Target: DUF4351 domain-containing protein, from Desulfuromonadaceae

Target sequence: MKHLTRFGILRLQFLQSCKPELLQEMQHAGALEDHLVSSQRSAEWELDQLIFAGMEEEEAELFILNEYIMA

Starting antibody Fv, the first baseline (H: heavy chain, L: light chain, each numbered sequentially): VH: EVQLVESGGGLVQPGGSLRLSCAASGFTIGRSIMHWVRQAPGKGLEWVASIRASFGITSYADSVKGRFTISADTSKNTAYLQMNSLRAEDTAVYYCARATHEGLDYWGQGTLVTVSS VL: DIQMTQSPSSLSASVGDRVTITCRASQSIRNYLAWYQQKPGKAPKLLIYSFDDLESGVPSRFSGSRSGTDFTLTISSLQPEDFATYYCQQYLRFRLTFGQGTKVEIK

This is the structural model for those sequences.
């Protein structure tokens, strides 16, 4: 069983609310958990990249939410 | 299928300029971090520059800062490396590569730059 | 910058041998360590990311492990196609750094 962090939970919530057909497709393919883990790992990694590069944290989080969570 | 194809290498005299291209297919470069990595003959790998185009972020190795400029044209799905004030020590095969949380998962075939008088 | 110290610089081994290559980071890189294989005249190929995750299509004889800032690539049973140079690489920050490489020669 894989542990979801904040971005993984947010991705699940977005799929449930806004992309239910995509969610269902991933569930039927047995791919949902891997997708959520991949989304959170991507979001976490790149958020650090942006902050280290000097981007303000709130701005960086908005870019990351748009890129990996609300896509 | 993800592919990266470098071009624009060649022979140039010290102090000259070249522009390398990295044409991408199978993904959108504006949504990825792209790197240039070079390898001098018989030597190891050296990172040169990075771009995250959609976020407006660039970074450069100290050895090329002020001389090289990385850029991207998202309409052509192509990254570029403008190399000015070239030196003999810039002689290398130049690779472009895509980065994700999975490291540098795709590399081009490389393009050779030779700086010689 | 984060230095990556790789050893050995080269080794010779027979088909079927267990081969280990080590890489030490000068500071914490968390799990952001990758291993690449490069054959003569070719671009590097990603083998392992996040120190122990196998890239798709890479044979299961390749594995990675970590102890603190010390990282290990293991080939459990060396095959003739494994002749290559191997590089470790940190990708914690945009400023990437690579180990100097390990050339693996098949006897």
């Amino acid at each position: 069983m894989k542990h979801l962090t904040r971005f993984g939970i947010l991705r699940l919530q977005f799929l449930q609310s806004c992309k239910p057909e995509l969610l269902q497709e991933m569930q039927h393919a047995g791919a949902l958990e891997d997708h959520l883990v991949s989304s959170q790992r991507s979001a976490e990694w790149e958020l650090d990249q942006l902050i280290f590069a000097g981007m303000e944290e709130e701005e960086a989080e908005l870019f990351i939410l748009n890129e990996y969570i609300m896509a | 299928e993800v592919q990266l194809v470098e071009s624009g290498g060649g022979l140039v005299q010290p102090g000259g300029s070249l522009r390398l291209s990295c044409a991408a297919s199978g993904f959108t470069i504006g949504r990825s971090i792209m790197h240039w990595v070079r390898q001098a003959p018989g030597k190891g790998l050296e990172w040169v520059a990075s771009i995250r185009a959609s976020f407006g972020i660039t970074s450069y190795a100290d050895s090329v800062k002020g001389r090289f400029t990385i850029s991207a044209d998202t309409s052509k799905n192509t990254a570029y490396l403008q190399m000015n004030s070239l030196r003999a020590e810039d002689t290398a095969v130049y690779y472009c590569a895509r980065a994700t949380h999975e490291g540098l998962d795709y590399w081009g075939q490389g393009t050779l730059v030779t700086v010689s008088s | 910058d984060i230095q990556m110290t790789q050893s050995p610089s080269s080794l010779s081994a027979s088909v079927g041998d267990r081969v280990t290559i080590t890489c030490r980071a000068s500071q914490s890189i968390r799990n952001y360590l990758a291993w690449y294989q490069q054959k003569p005249g070719k671009a590097p190929k990603l083998l392992i990311y996040s120190f122990d995750d196998l890239e798709s299509g890479v044979p299961s004889r390749f594995s990675g492990s970590r102890s603190g800032t010390d990282f290990t690539l293991t080939i459990s049973s060396l095959q003739p196609e494994d002749f290559a140079t191997y590089y470790c690489q940190q990708y914690l920050r945009f400023r990437l750094t690579f180990g100097q490489g390990t050339k693996v020669e098949i006897k």

All structures and all gains, losses and neutral results below are computational estimates, not measurements.

## Design 1: L:L92F

L:L92F changed a residue in CDR-L3. In the baseline, the backbone of L92 made a hydrogen bond to target Q49. The mutation enlarged the side chain and made it aromatic.

It was predicted to be tolerated, ranking about level with the baseline, which stayed as it was. F92 lost the backbone hydrogen bond and made only slight contact with target W45, D48 and Q49. Elsewhere, H:H101 gained packing on target S38, and L:R93 gained a salt bridge with target D48. These gains may have offset the lost hydrogen bond.

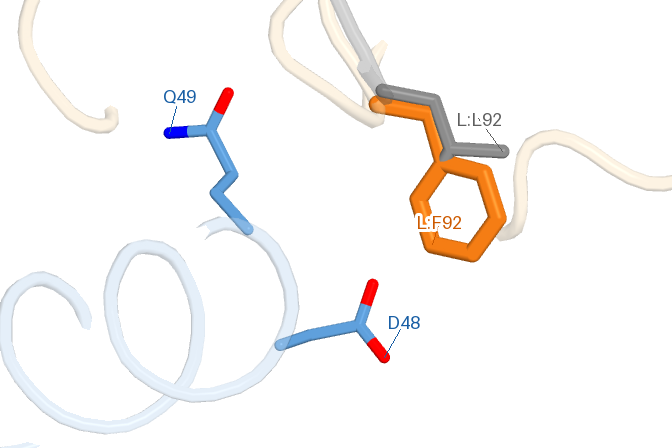
Close-up of L:L92F with target residues D48 and Q49; the old side chain is gray, the new one orange and the target's residues blue. In every panel, a dashed line is a polar contact in that particular model; the discussion ignores those that don't recur across predictions.

## Design 2: L:L92Y/L:F94A

This design changed two CDR-L3 residues of the same baseline. L92 made its backbone hydrogen bond to target Q49. F94 made another, and its ring packed against target Q49 and A53.

The pair was computed to be neutral, and the baseline was kept. Y92 retained the backbone hydrogen bond and added packing on target F52, while A94 was left with only a weak contact to Q49. On the heavy chain, R52 lost its salt bridge with target E67 but kept the one with E46. The new aromatic contact at 92 may have compensated for the smaller residue at 94, but the two effects were not separated.

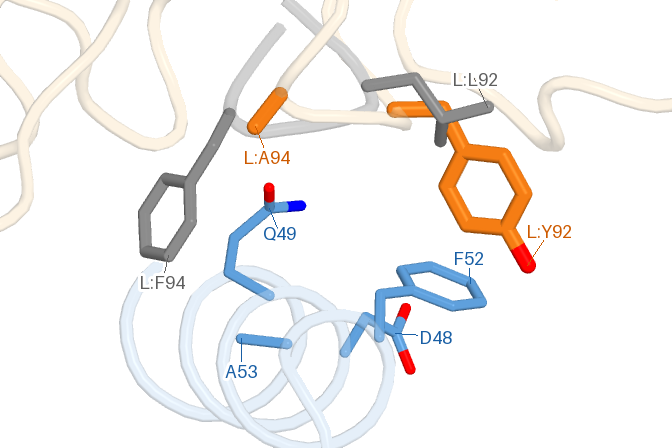
Close-up of L:L92Y/L:F94A with target residues D48, Q49, F52 and A53.

## Design 3: H:I57V

H:I57, in CDR-H2, packed on target A53. Valine kept the branched, hydrophobic character of the side chain but made it slightly smaller.

The mutation was predicted to be harmless, with no clear change from the baseline, which remained in place. V57 touched target L50 and A53 only lightly, and L:F94 also lost its packing on A53. Since valine is still hydrophobic, the trimmed side chain probably remained compatible with this apolar patch.

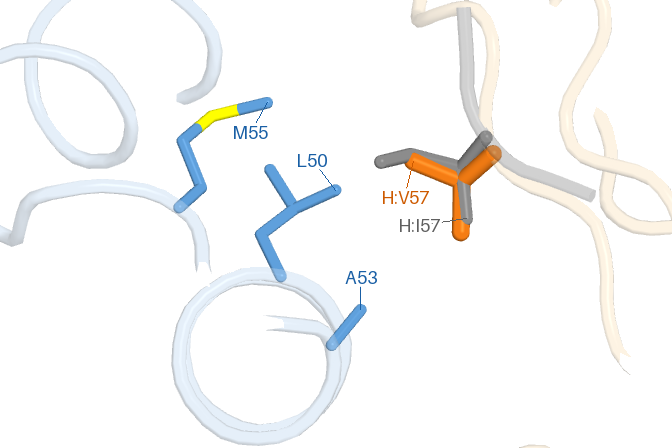
Close-up of H:I57V with target residues L50, A53 and M55.

## Design 4: H:I33L/L:R30Y

Here one mutation fell in CDR-H1 and the other in CDR-L1. H:I33 packed on target W45, and L:R30 formed a salt bridge with target D48. Leucine preserved the hydrophobicity at 33, whereas tyrosine removed the positive charge at 30.

The combination was computed to be unfavorable, so the baseline was not changed. The model did not place this antibody reliably on the target, leaving no dependable new contacts to describe. Loss of the charge pairing with D48 is a plausible contributor, but the design does not show which mutation was responsible.

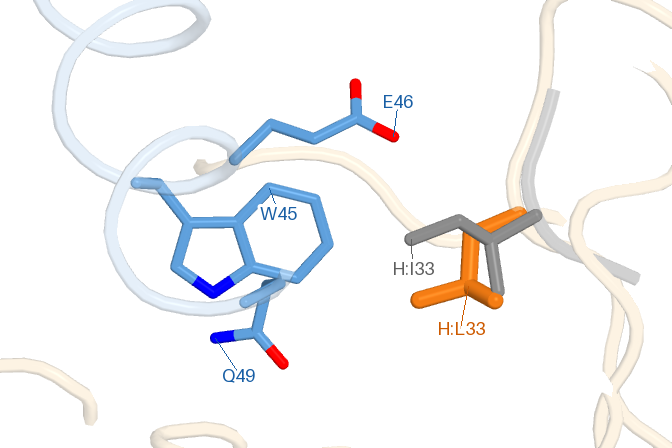
Close-up of H:I33L with target residues W45, E46 and Q49.

## Design 5: H:F55Y

H:F55, in CDR-H2, packed on target E46, L50 and F63. Tyrosine kept the aromatic ring and added a hydroxyl group.

The mutation was predicted to be tolerated, and the baseline stood. Y55 still packed on F63 and picked up target M55, but lost E46 and L50. H:R52 gained packing on F63. The retained aromatic ring probably explains why the change had little effect.

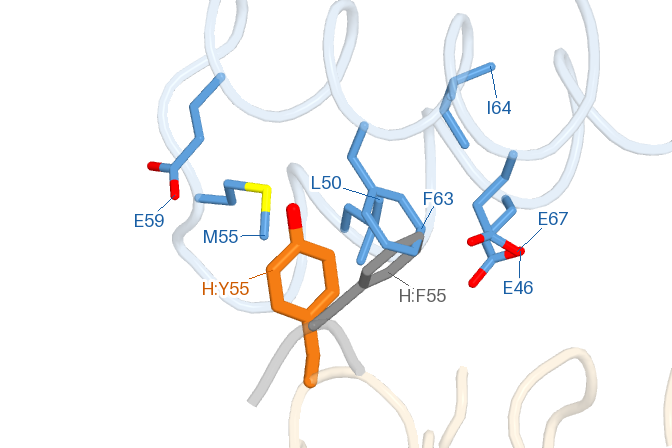
Close-up of H:F55Y with target residues E46, L50, M55, E59, F63, I64 and E67.

## Design 6: L:F94T

L:F94T returned to CDR-L3, this time with a single mutation. F94 used its backbone for a hydrogen bond to target Q49 and packed on Q49 and A53. Threonine is smaller, more polar and not aromatic.

Its computed effect was neutral, leaving the baseline unchanged. T94 kept a hydrogen bond to Q49 but lost the packing. L:L92 gained packing on target F52, while H:R52 lost its salt bridge with target E67. The surviving hydrogen bond may have helped to offset the loss of the ring.

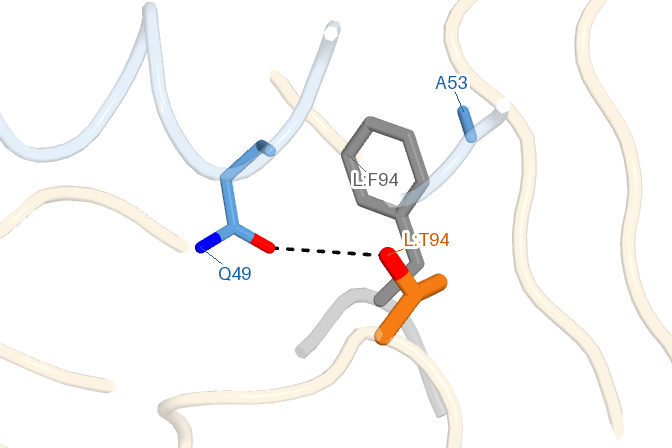
Close-up of L:F94T with target residues Q49 and A53.

## Design 7: L:D53L

In CDR-L2, L:D53 formed a salt bridge with target R41. Leucine replaced that negative charge with a hydrophobic side chain.

The swap was predicted to be harmless: it ranked about the same as the baseline, which was retained. L53 made only a marginal contact with R41. L:S50 also had a hydrogen bond to R41 in the baseline, so the salt bridge may not have been essential to holding this region.

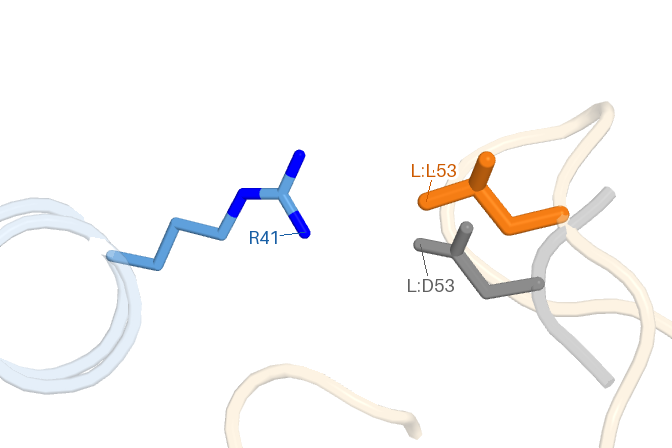
Close-up of L:D53L with target residue R41.

## Design 8: H:F55D/L:Y32R

This design replaced two aromatic residues with charged ones. H:F55, in CDR-H2, packed on target E46, L50 and F63; L:Y32, in CDR-L1, packed on target W45.

Together the mutations were predicted to be severely damaging, and the baseline was kept. The complex was no longer modelled with confidence, so neither new residue has contacts that can be trusted. An aspartate near acidic E46 would be expected to suffer charge repulsion as well as lose hydrophobic packing. The loss of Y32 could also have contributed.

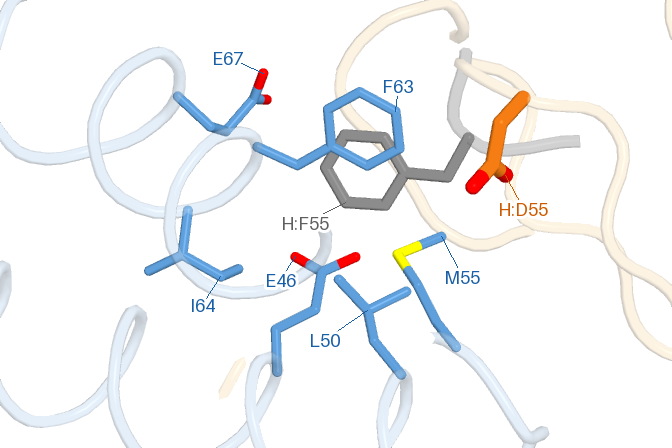
Close-up of H:F55D, laid onto the earlier design's pose, with target residues E46, L50, M55, F63, I64 and E67.

## Design 9: L:R93M

L:R93, in CDR-L3, packed on target F52. Methionine removed the positive charge but kept a long, flexible side chain.

L:R93M was computed to be favorable, a plain improvement, and it became the new baseline. M93 still packed on F52. Nearby, L:Y91 gained a backbone hydrogen bond to target Q49, and L:L92 gained packing on F52. An uncharged, hydrophobic side chain probably suits contact with F52 better than arginine does.

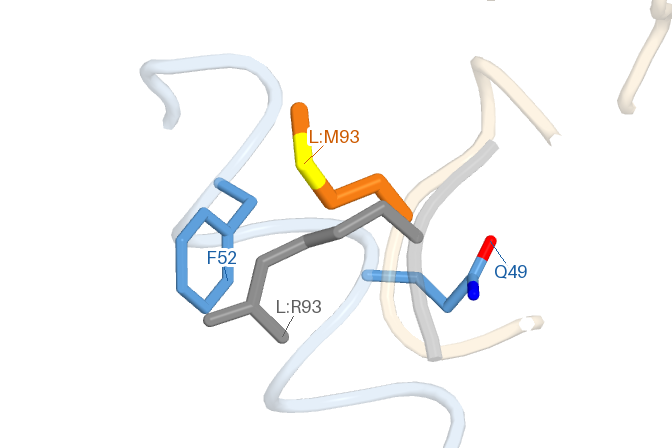
Close-up of L:R93M with target residues Q49 and F52.

## Design 10: L:L92H

With M93 in place, L:L92 made its backbone hydrogen bond to target Q49 and packed on target F52. L:L92H introduced a polar aromatic ring.

The result was predicted to be neutral, so the M93 design remained the baseline. H92 preserved both interactions and added packing on target D48. However, H:R31 lost packing on target E67 and L:F94 lost packing on Q49. The local gain may have been balanced by these losses.

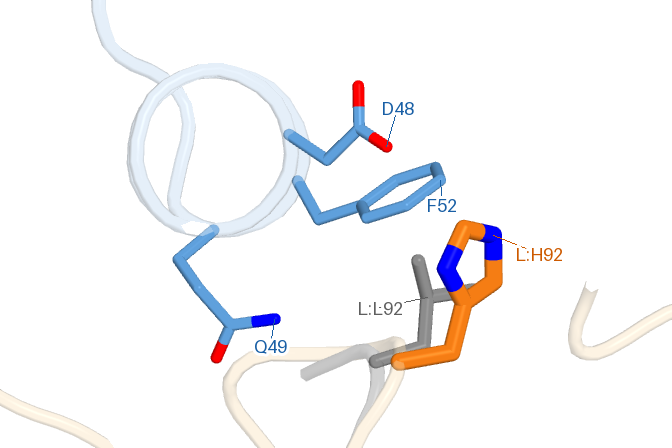
Close-up of L:L92H with target residues D48, Q49 and F52.

## Design 11: L:L92V

The same CDR-L3 leucine, with its backbone hydrogen bond to target Q49 and packing on target F52, was next shortened to valine.

This too was computed to be tolerated, with no change of baseline. V92 still packed on F52 but lost the hydrogen bond to Q49, as did L:Y91. L:Y32 gained a hydrogen bond to target D48, and H:F55 gained packing on target I64. Retained hydrophobic contact with F52 may have limited the cost.

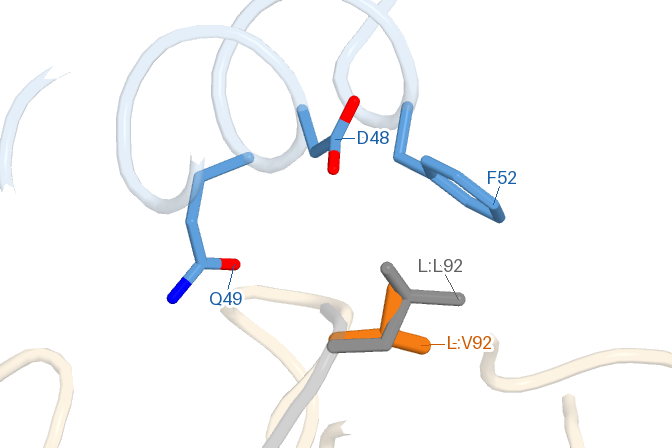
Close-up of L:L92V with target residues D48, Q49 and F52.

## Design 12: H:A99G/L:F94M

H:A99, in CDR-H3, packed on target W45. L:F94, in CDR-L3, packed on target Q49, L50 and A53. The mutations removed the methyl group at 99 and replaced the aromatic ring at 94 with a flexible chain.

The pair was predicted to be strongly harmful, and the M93 baseline was kept. G99 and M94 made only faint contacts with W45 and Q49, respectively, and H:F55 lost packing on target E46 and E67. Less hydrophobic contact at both sites is a likely factor, but their separate contributions are unknown.

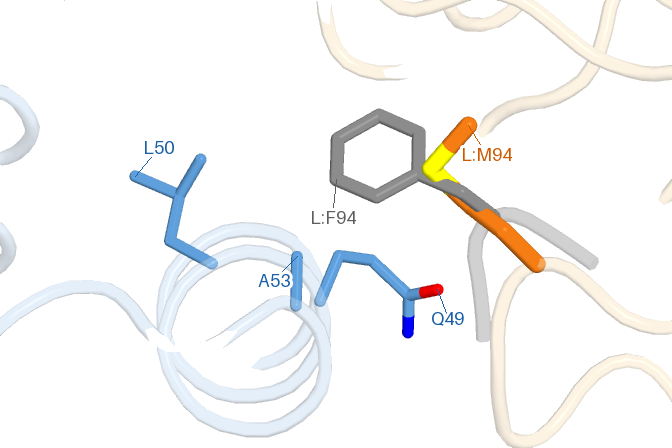
Close-up of L:F94M with target residues Q49, L50 and A53.

## Design 13: H:H101Y

H:H101, in CDR-H3, packed on target R41, S42 and W45. Tyrosine offered a larger aromatic side chain.

The mutation was predicted to be advantageous, clearly outranking the baseline and replacing it. Y101 kept all three contacts and added target S38, while H:F55 gained packing on target I64. The larger ring probably covered more of this surface.

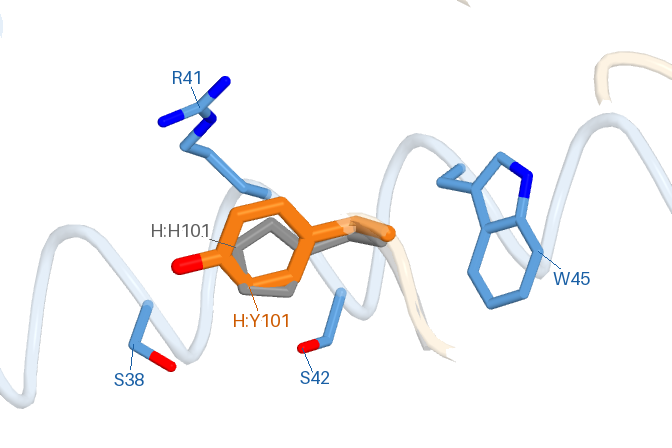
Close-up of H:H101Y with target residues S38, R41, S42 and W45.

## Design 14: H:A99G/L:M93R

Starting from the baseline with M93 and Y101, this design combined H:A99G with a return to arginine at L:93. A99 touched target W45 lightly; M93 packed on target F52 and made a backbone hydrogen bond to target Q49.

The combination was computed to be unfavorable, and the baseline held. R93 still packed on F52 but lost the hydrogen bond, and L:L92 lost its packing on F52. Restoring a charge beside this hydrophobic residue may have hurt, although A99G could also have contributed.

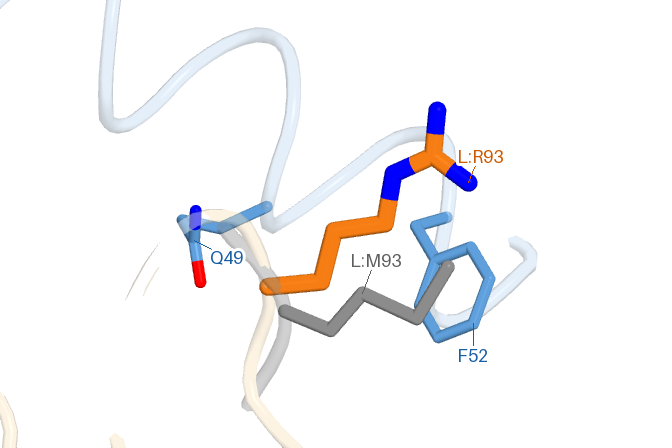
Close-up of L:M93R with target residues Q49 and F52.

## Design 15: H:F55I/L:L92H

In the current baseline, H:F55 packed on target E46, L50, F63, I64 and E67. L:L92 packed on target F52 and made a backbone hydrogen bond to target Q49. The mutations put a smaller, non-aromatic residue at 55 and histidine at 92.

Together they were predicted to be helpful, a plain gain that set a new baseline. I55 packed only on F63, while H92 kept its earlier contacts and added D48. H:R52 also gained packing on F63. The contacts do not fully explain the improvement, particularly given the narrower reach of I55, and the pair leaves credit unassigned.

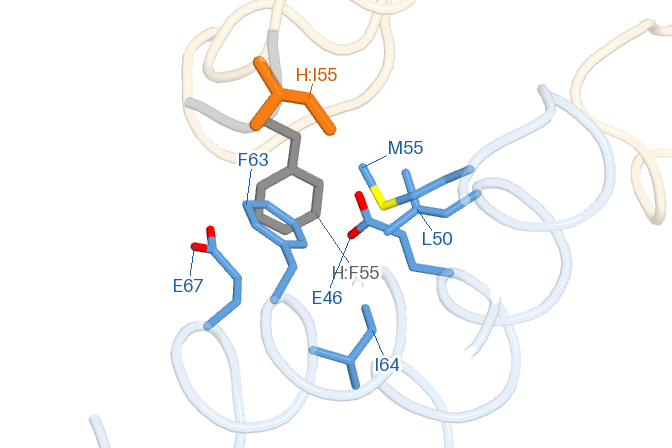
Close-up of H:F55I with target residues E46, L50, M55, F63, I64 and E67.

## Design 16: H:S54G/H:I57Y

Both mutations lay in CDR-H2 of the updated baseline. H:S54 made slight contact with target F63, and H:I57 packed on target A53 and M55. Glycine removed the side chain at 54, while tyrosine added a large aromatic one at 57.

The pair was computed to be favorable, a plain step up, and was carried forward. G54 had no lasting contact with the target. Y57 packed on the same A53 and M55, and L:F94 gained packing on target F52. Tyrosine's larger surface may have strengthened the packing, but the separate effects were not tested.

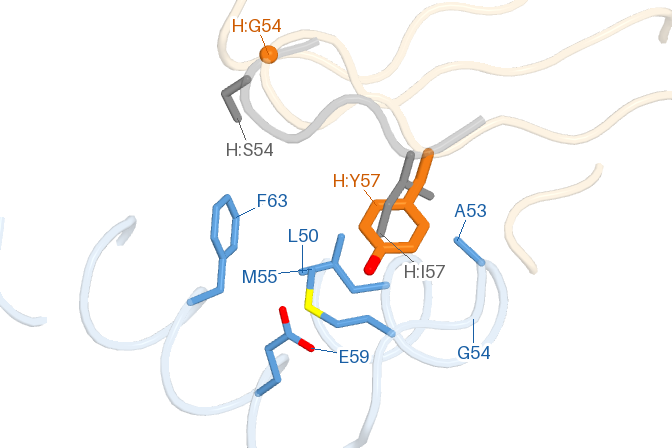
Close-up of H:S54G/H:I57Y with target residues L50, A53, G54, M55, E59 and F63.

## Overall best

Design 16 was the overall best, predicted to be far better than the starting antibody. It carried H:S54G, H:F55I, H:I57Y, H:H101Y, L:L92H and L:R93M.

Final sequence: VH: EVQLVESGGGLVQPGGSLRLSCAASGFTIGRSIMHWVRQAPGKGLEWVASIRAGIGYTSYADSVKGRFTISADTSKNTAYLQMNSLRAEDTAVYYCARATYEGLDYWGQGTLVTVSS VL: DIQMTQSPSSLSASVGDRVTITCRASQSIRNYLAWYQQKPGKAPKLLIYSFDDLESGVPSRFSGSRSGTDFTLTISSLQPEDFATYYCQQYHMFRLTFGQGTKVEIK

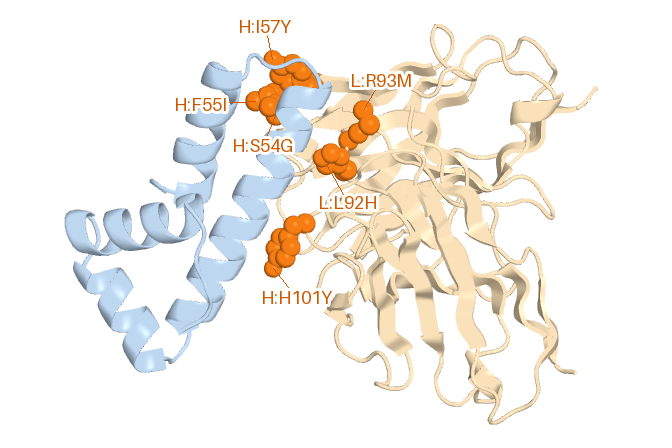
The whole final complex, with the target in pale blue, the binder in pale orange and the side chains that differ from the start as orange spheres.

## What this target wants from a binder

The predictions favor a binder that pairs hydrophobic and aromatic packing with well-placed charges. The clearest single-mutation lessons are at H:101, where a large aromatic tyrosine suited the surface around target S38, R41, S42 and W45, and at L:93, where uncharged methionine suited target F52 better than arginine.

In CDR-H2, an uncharged side chain at H:55 can pack on target F63: phenylalanine and tyrosine ranked alike, and isoleucine appeared in an improved pair. At H:57, hydrophobic contact with target A53 and M55 fits the results; valine was tolerated, and tyrosine improved the design alongside S54G. L:92 was permissive, with histidine neutral alone but part of a later gain.

Basic H:R31 and H:R52 faced acidic target E46 and E67 in the final model, and L:R30 paired with D48. These charges look worth keeping, though neither heavy-chain arginine was varied and R30 was changed only in a pair. The acid at L:53 seems optional, since leucine was tolerated there.

The main things to avoid are an acid at H:55 near E46 and arginine at L:93. Caution also applies to glycine at H:99 and to losing the aromatic residue at L:32, although those changes were tested only in combinations. L:94 is less settled: threonine was tolerated alone, but methionine appeared in a strongly unfavorable pair.